Designing a minibinder against a bacterial AraC/XylS-type helix-turn-helix domain

The site on this bacterial HTH AraC/XylS-type domain-containing protein poses a problem of mixed chemistry. Its helices present aromatic and aliphatic side chains alongside arginine, lysine and glutamate, so a binder must cover nonpolar surface while accommodating nearby charges. The structures and binding effects described here are all computed, and none is measured.

Target sequence: MRGLVKEIRKDPTGDLSGRILALRADTSERMCSHSFHKEAGITPAQFVEATRIARAKMLLETSDWSLARIAARVGFGRLHALRRVFQKRLRIALGLYRDRFGGK

Starting design, 74 residues: SSEEFDDELEDIYTRVFKAALRIAKKNGNKEAVKELSKAQKEFLKIVKENGVASVKAQAAGSQAFLAMKVMAQQ

In silico complex, binder last:
């Protein structure tokens, strides 16, 4: 990983520290996301979302993990969020995908 | 559909590789251009052999995302 990205890594101590940093760097962070979108045609958030869905799809196909465990593992936190985005991206309900493609 | 999603995912990774390359070339960063070109070629090979949703392909594609994030901050 590039050292610059590591220096911008999120502070786990909470919103106060993040809020202070965002106030000083909010134009820079907003410009970073805007520049990313301008150059790549997608936002960083869209990239991450697609990657998380790809990981969930793989886990559904290759593991017997609960749907809630998959949601937590790939970064959605709550199963409802995974369900909504999975259906949006793949146009098939998460449970039906598990039934058709799970375990094989 | 699963195939339509995989095509979209590959397009997403390709867009980010191309954008990162454009920025590296604009900045005159020849080392970054060389490394990104190699990474994109390896990514495409991994996609052909393993599929774009594979762990290997996602790791390879993430190199472009990280490079793009770093360069977009400059």
């Amino acid at each position: 990983m590039r050292g610059l990205v590591k220096e911008i890594r999120k502070d786990p101590t909470g919103d106060l520290s993040g809020r202070i940093l965002a106030l000083r760097a909010d134009t820079s962070e907003r410009m970073c996301s805007h520049s990313f979108h301008k150059e790549a045609g997608i936002t960083p958030a869209q990239f991450v979302e697609a990657t998380r869905i790809a990981r969930a799809k793989m886990l559904l196909e290759t593991s017997d993990w609960s749907l809630a465990r998959i949601a937590a593992r790939v970064g959605f936190g709550r199963l409802h969020a995974l369900r909504r985005v999975f259906q949006k991206r793949l146009r098939i309900a998460l449970g039906l995908y598990r039934d058709r493609f799970g375990g094989k | 559909s699963s195939e339509e999603f995989d095509d979209e995912l590959e397009d997403i990774y390709t867009r980010v590789f191309k954008a990162a390359l454009r920025i590296a070339k604009k900045n005159g960063n020849k080392e970054a251009v060389k490394e990104l070109s190699k990474a994109q070629k390896e990514f495409l090979k991994i996609v052909k052999e393993n599929g774009v949703a594979s762990v290997k392909a996602q790791a390879a594609g993430s190199q472009a995302f990280l490079a793009m994030k770093v360069m977009a901050q400059q």

The binder meets the target mainly through its first and third helices. Each variant is made from the current lead, initially the starting design, and compared with it. Substitutions are always in the binder, and target residues are identified as such.

1. Leu9Asp replaces a first-helix leucine that rests against target Ala50. The predicted loss is large. No reliable binding arrangement emerges, probably because a carboxylate gives up water here without gaining a polar partner.

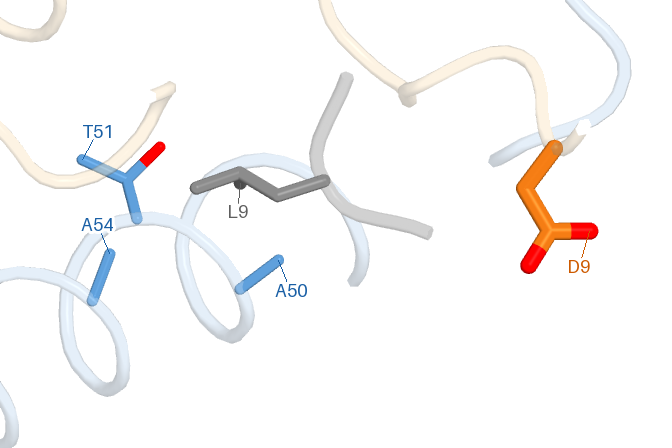
Leu9Asp overlaid on the earlier pose, with the old side chain gray, the new one orange and target Ala50, Thr51 and Ala54 blue. These views use one predicted model apiece and draw its polar contacts as dashes; some don't hold up in repeat predictions, and the text doesn't count them.

2. Phe5Leu and Phe65Ala remove two rings. Phe5, in the first helix, contacts target Ile53, Ala54, Lys57, Arg89 and Leu90, while Phe65, in the third, contacts target Phe36, Pro44, Phe47 and Val48. The variant scores far below the current lead. The binder moves, with Leu5 retaining only target Ile53, Lys57 and Leu90, and Ala65 meeting target Ile20. Lost nonpolar coverage at either position could be responsible.

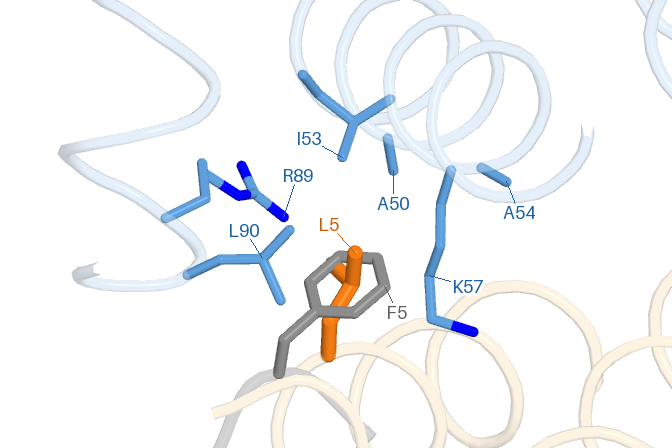
Phe5Leu beside target Ile53, Ala54, Lys57, Arg89 and Leu90.

3. Ile12Val and Ile23Lys alter first-helix residues that touch target Ile42 and Phe47, and target Glu39, respectively. Together they are predicted to impair binding. Val12 keeps both partners, whereas Lys23 only grazes the glutamate. Packing may be thinner at both positions, with no salt bridge to compensate.

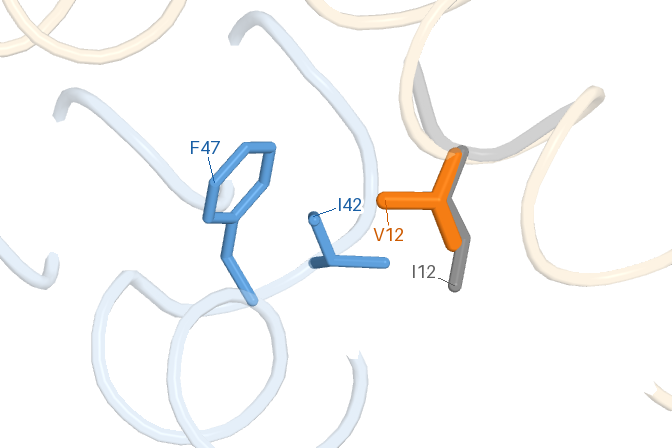
Ile12Val near target Ile42 and Phe47, with the old binder overlaid on the new pose.

4. Val16Ile and Phe65His change a first-helix and a third-helix residue that both touch target Phe36 and Phe47. The pair is expected to hurt considerably. Ile16 retains these contacts, but the binder is displaced and His65 finds no lasting partner. A smaller, more polar ring may suit this hydrophobic patch poorly, although the bulkier Ile16 could also contribute.

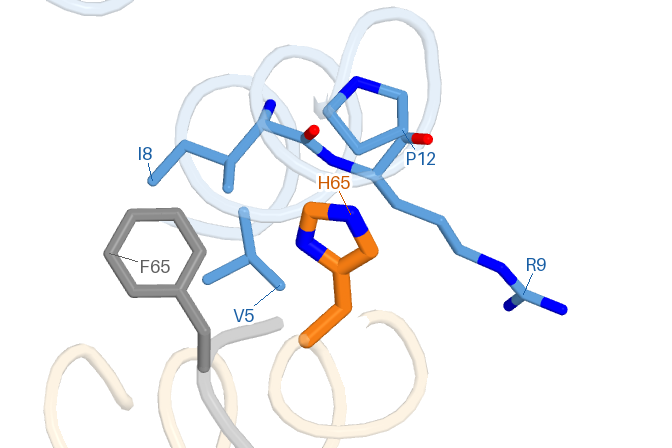
Phe65His near target Val5, Ile8, Arg9 and Pro12, with the old binder overlaid on the new pose.

5. Val16Glu and Phe65Ile act on the same neighbours of target Phe36 and Phe47. Again the predicted loss is large, and the binder cannot be placed with confidence. Burying a charge against aromatic rings is a plausible cause, as is exchanging a flat ring for a branched chain.

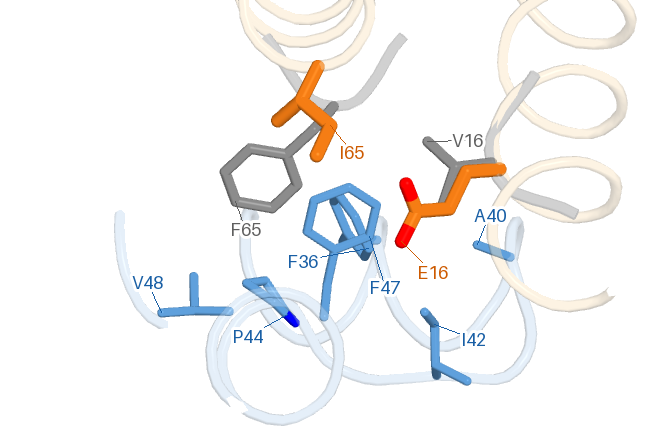
Phe65Ile and Val16Glu overlaid on the earlier pose near target Phe36, Ile42, Pro44 and Phe47.

6. Glu8Met replaces a first-helix residue that forms a salt bridge with target Arg89, and Leu66Ser replaces a third-helix residue with no persistent partner. The variant scores about level with the current lead and is not retained. Neither new side chain holds a contact, suggesting that the bridge adds little, perhaps because water competes for both charges.

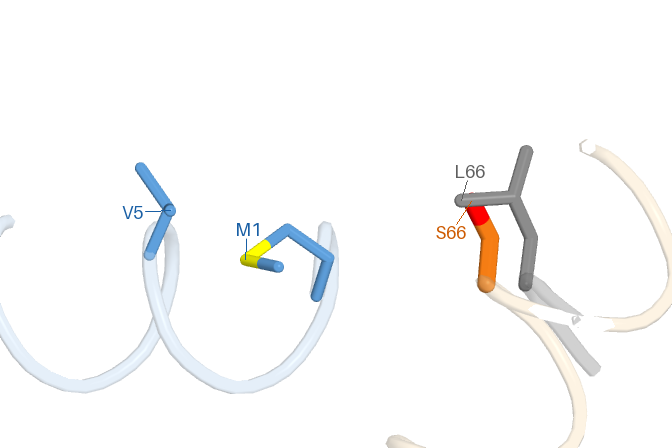
Leu66Ser near target Met1 and Val5.

7. Phe5Leu, which removes the ring lying among target Ile53, Ala54, Lys57, Arg89 and Leu90, is paired with Ala53Leu, at a loop residue that brushes target Ala54, Lys57 and Met58. The combination is predicted to impair binding severely. Leu5 no longer reaches target Arg89, Leu53 meets target Ala54, and binder Ser2 loses its hydrogen bond to target Lys57. Leucine may fill the ring's space incompletely, but crowding in the loop cannot be excluded.

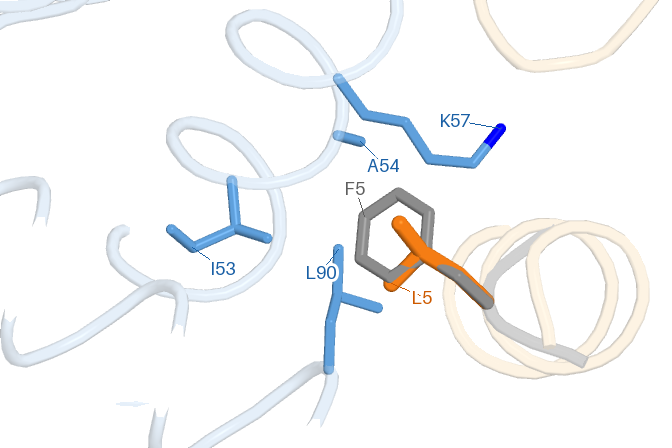
Phe5Leu beside target Ile53, Ala54, Lys57 and Leu90, with the old binder overlaid on the new pose.

8. Val70Leu lengthens a third-helix residue that has no consistent contact with the target. Predicted binding is essentially unchanged, and the current lead stands. Leu70 does reach target Leu4, but this contact is probably too peripheral to matter.

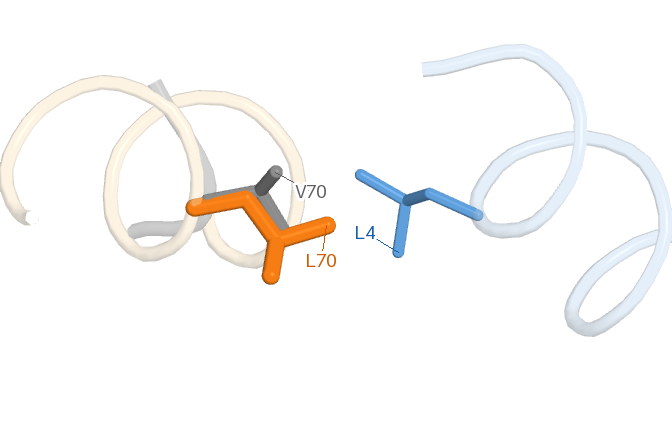
Val70Leu beside target Leu4.

9. Met68Phe and Lys69Met alter adjacent third-helix residues. Both touch target Phe36, and Met68 also touches target Glu39. The result is a predicted gain, and this variant becomes the current lead. Phe68 adds target Ser35 to its contacts, and Met69 adds target Cys32. Elsewhere, binder Arg15 hydrogen-bonds to the backbone of target Ala40, and binder Lys26 pairs with target Glu39. A ring and an uncharged chain plausibly cover the surface around target Phe36 better, though this variant cannot divide the credit.

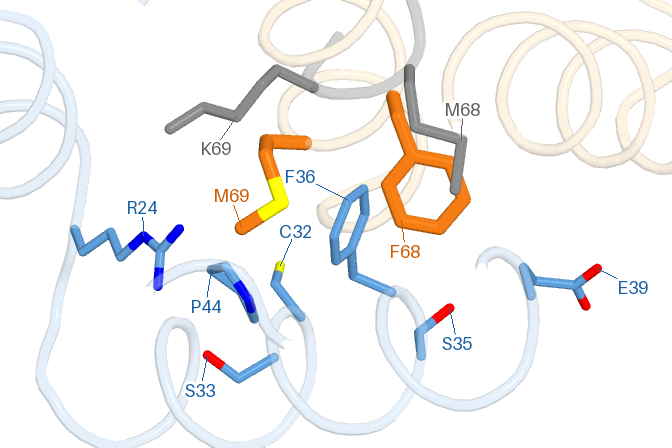
Met68Phe and Lys69Met near target Cys32, Ser35, Phe36 and Glu39.

10. Ala53Ser adds a hydroxyl to the loop residue that skims target Ala54, Lys57 and Met58. The effect is predicted to be neutral, so alanine stays. Ser53 makes the same marginal contacts, suggesting that either small side chain fits.

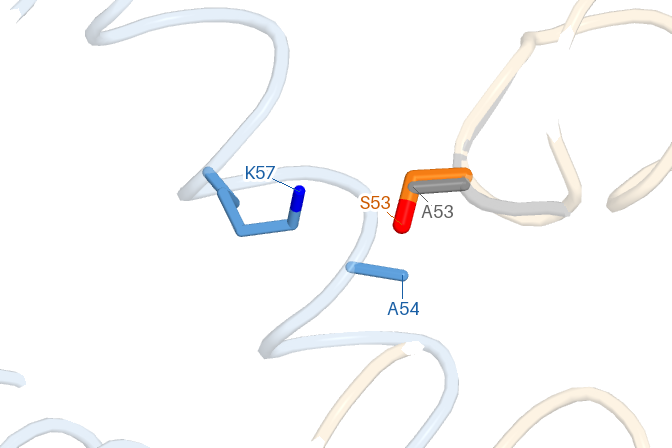
Ala53Ser beside target Ala54 and Lys57.

11. Phe68Trp enlarges the ring that lies against target Ser35, Phe36 and Glu39. This variant scores below the current lead. Trp68 gains target Cys32 but leaves Glu39, whose salt bridge with binder Lys26 also disappears. The indole appears too large to sit as the phenyl ring does.

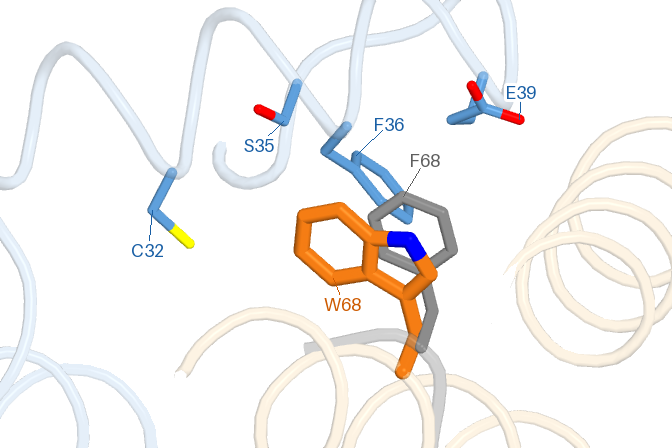
Phe68Trp among target Cys32, Ser35, Phe36 and Glu39.

12. Met69Phe places a ring where methionine touches target Cys32 and Phe36. It is expected neither to help nor to hurt, and methionine is kept. Phe69 additionally reaches target Ser33 and Pro44, so the position seems to accept different large hydrophobic residues without rewarding wider contact.

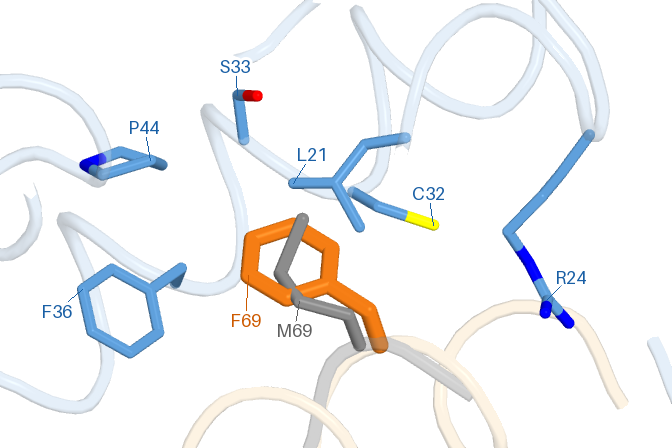
Met69Phe near target Cys32, Ser33, Phe36 and Pro44.

13. Lys26Ser removes the first-helix lysine paired with target Glu39, and Phe68Val shrinks the residue covering target Ser35, Phe36 and Glu39. A predicted loss follows. Ser26 has no stable partner, Val68 keeps only target Phe36, and binder Arg15 releases target Ala40. The missing charge pair, the reduced coverage or both may account for it.

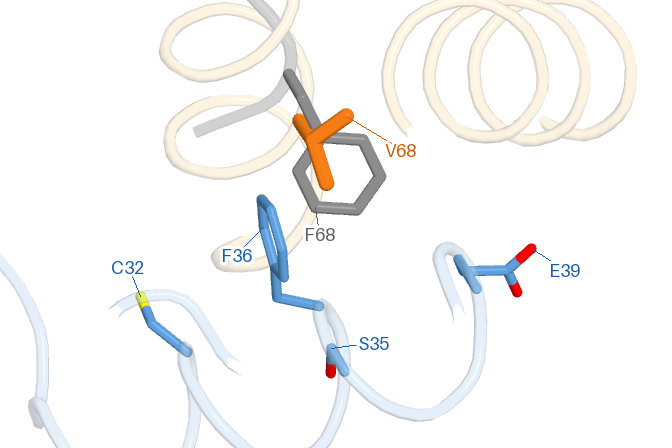
Phe68Val near target Cys32, Ser35, Phe36 and Glu39.

14. Met69Gly deletes the side chain that meets target Cys32 and Phe36. The substitution is predicted to impair binding. Gly69 maintains no contact, and the hydrogen bond from binder Tyr13 to target Thr51 is lost. Glycine probably leaves nonpolar surface uncovered and may also destabilize the helix.

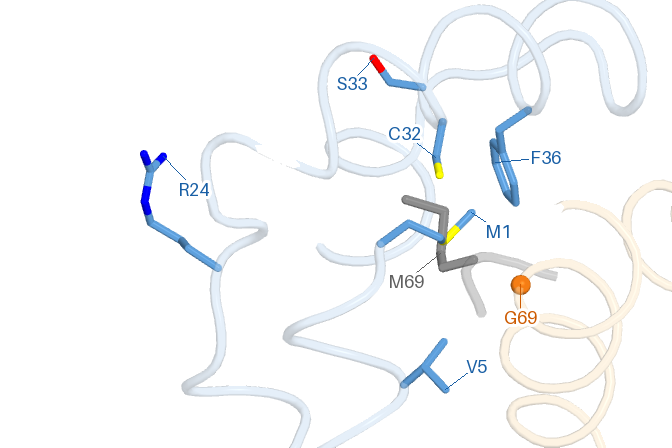
Met69Gly near target Cys32, Ser33 and Phe36.

15. Phe68Met restores the starting residue in place of the ring touching target Ser35, Phe36 and Glu39. The reversion is expected to hurt. Met68 misses target Ser35, and the salt bridge from binder Lys26 to target Glu39 is again absent. Because Met69 remains, this isolates a contribution from Phe68, whose size and rigid shape seem to match the surface.

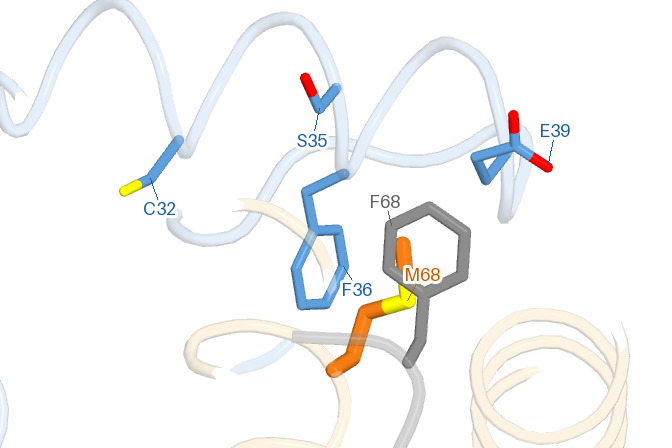
Phe68Met near target Cys32, Ser35, Phe36 and Glu39.

16. Phe65Ser and Met69Lys introduce polar groups into the third helix. In the current lead, Phe65 contacts target Ile20, Phe36, Pro44 and Phe47, and Met69 contacts target Cys32 and Phe36. The variant scores far lower. The binder settles differently, with Ser65 merely brushing target Leu16 and Phe47, and Lys69 meeting target Ile8. Since the starting design accommodates Lys69, losing the ring is the likelier main cause.

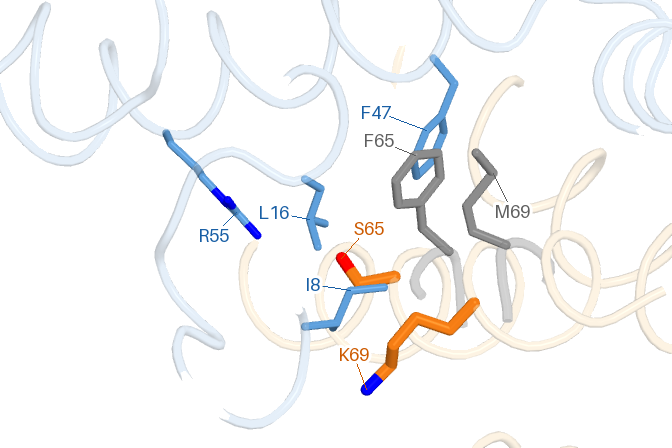
Phe65Ser and Met69Lys near target Ile8, Leu16, Phe47 and Arg55, with the old binder overlaid on the new pose.

17. Gln58Thr shortens a third-helix residue that touches target Ala54 and Arg55 and hydrogen-bonds to the arginine. It is predicted to improve binding and is adopted into the current lead. Thr58 preserves the hydrogen bond and packing with target Arg55, while binder Ala53 now rests on target Ala54 and binder Gln73 hydrogen-bonds to target Ser28. A less flexible side chain may make the same bond at lower entropic cost, although the contacts do not establish this.

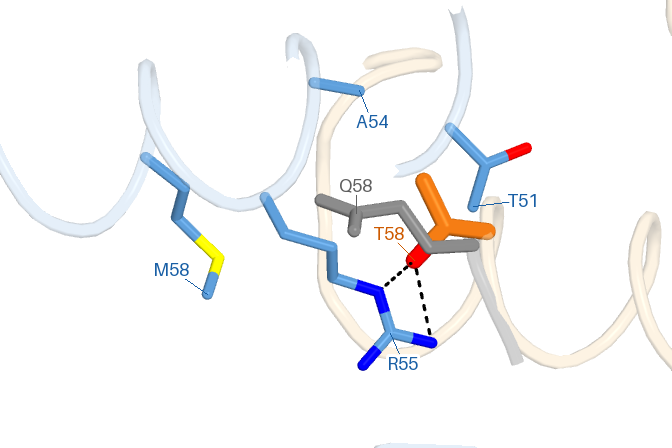
Gln58Thr near target Thr51, Ala54, Arg55 and Met58.

The best design overall carries Gln58Thr, Met68Phe and Lys69Met. It scores far above the starting design, and its interface is predicted with confidence.

Final design: SSEEFDDELEDIYTRVFKAALRIAKKNGNKEAVKELSKAQKEFLKIVKENGVASVKATAAGSQAFLAFMVMAQQ

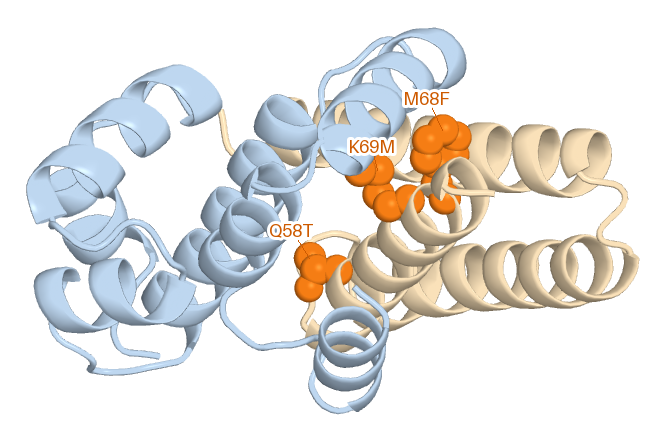
The final complex, with the target pale blue, the binder pale orange and the side chains that differ from the start as orange spheres.

The predictions favor a binder that covers two nonpolar regions of this target. In one, binder Phe5 lies among target Ile53, Ala54 and Leu90, with binder Leu9 nearby on target Ala50. In the other, binder Ile12, Val16 and Phe65 cover the surface formed by target Phe36, Ile42, Pro44 and Phe47. Phenylalanine appears preferable at binder positions 5 and 65, although each is only ever replaced alongside another residue. Binder position 68 favors phenylalanine over tryptophan or methionine, and position 69 favors a large hydrophobic residue, methionine or phenylalanine, beside target Cys32. At position 58, threonine is preferred to glutamine as a partner for target Arg55.

The predictions argue against acidic residues at binder position 9 and probably 16, against smaller or polar replacements for the rings, and against glycine at position 69. The tested changes at binder positions 8, 66 and 70, like serine at 53, make little computed difference. What this target appears to reward is side chains shaped to its hydrophobic patches, rather than additional contacts for their own sake.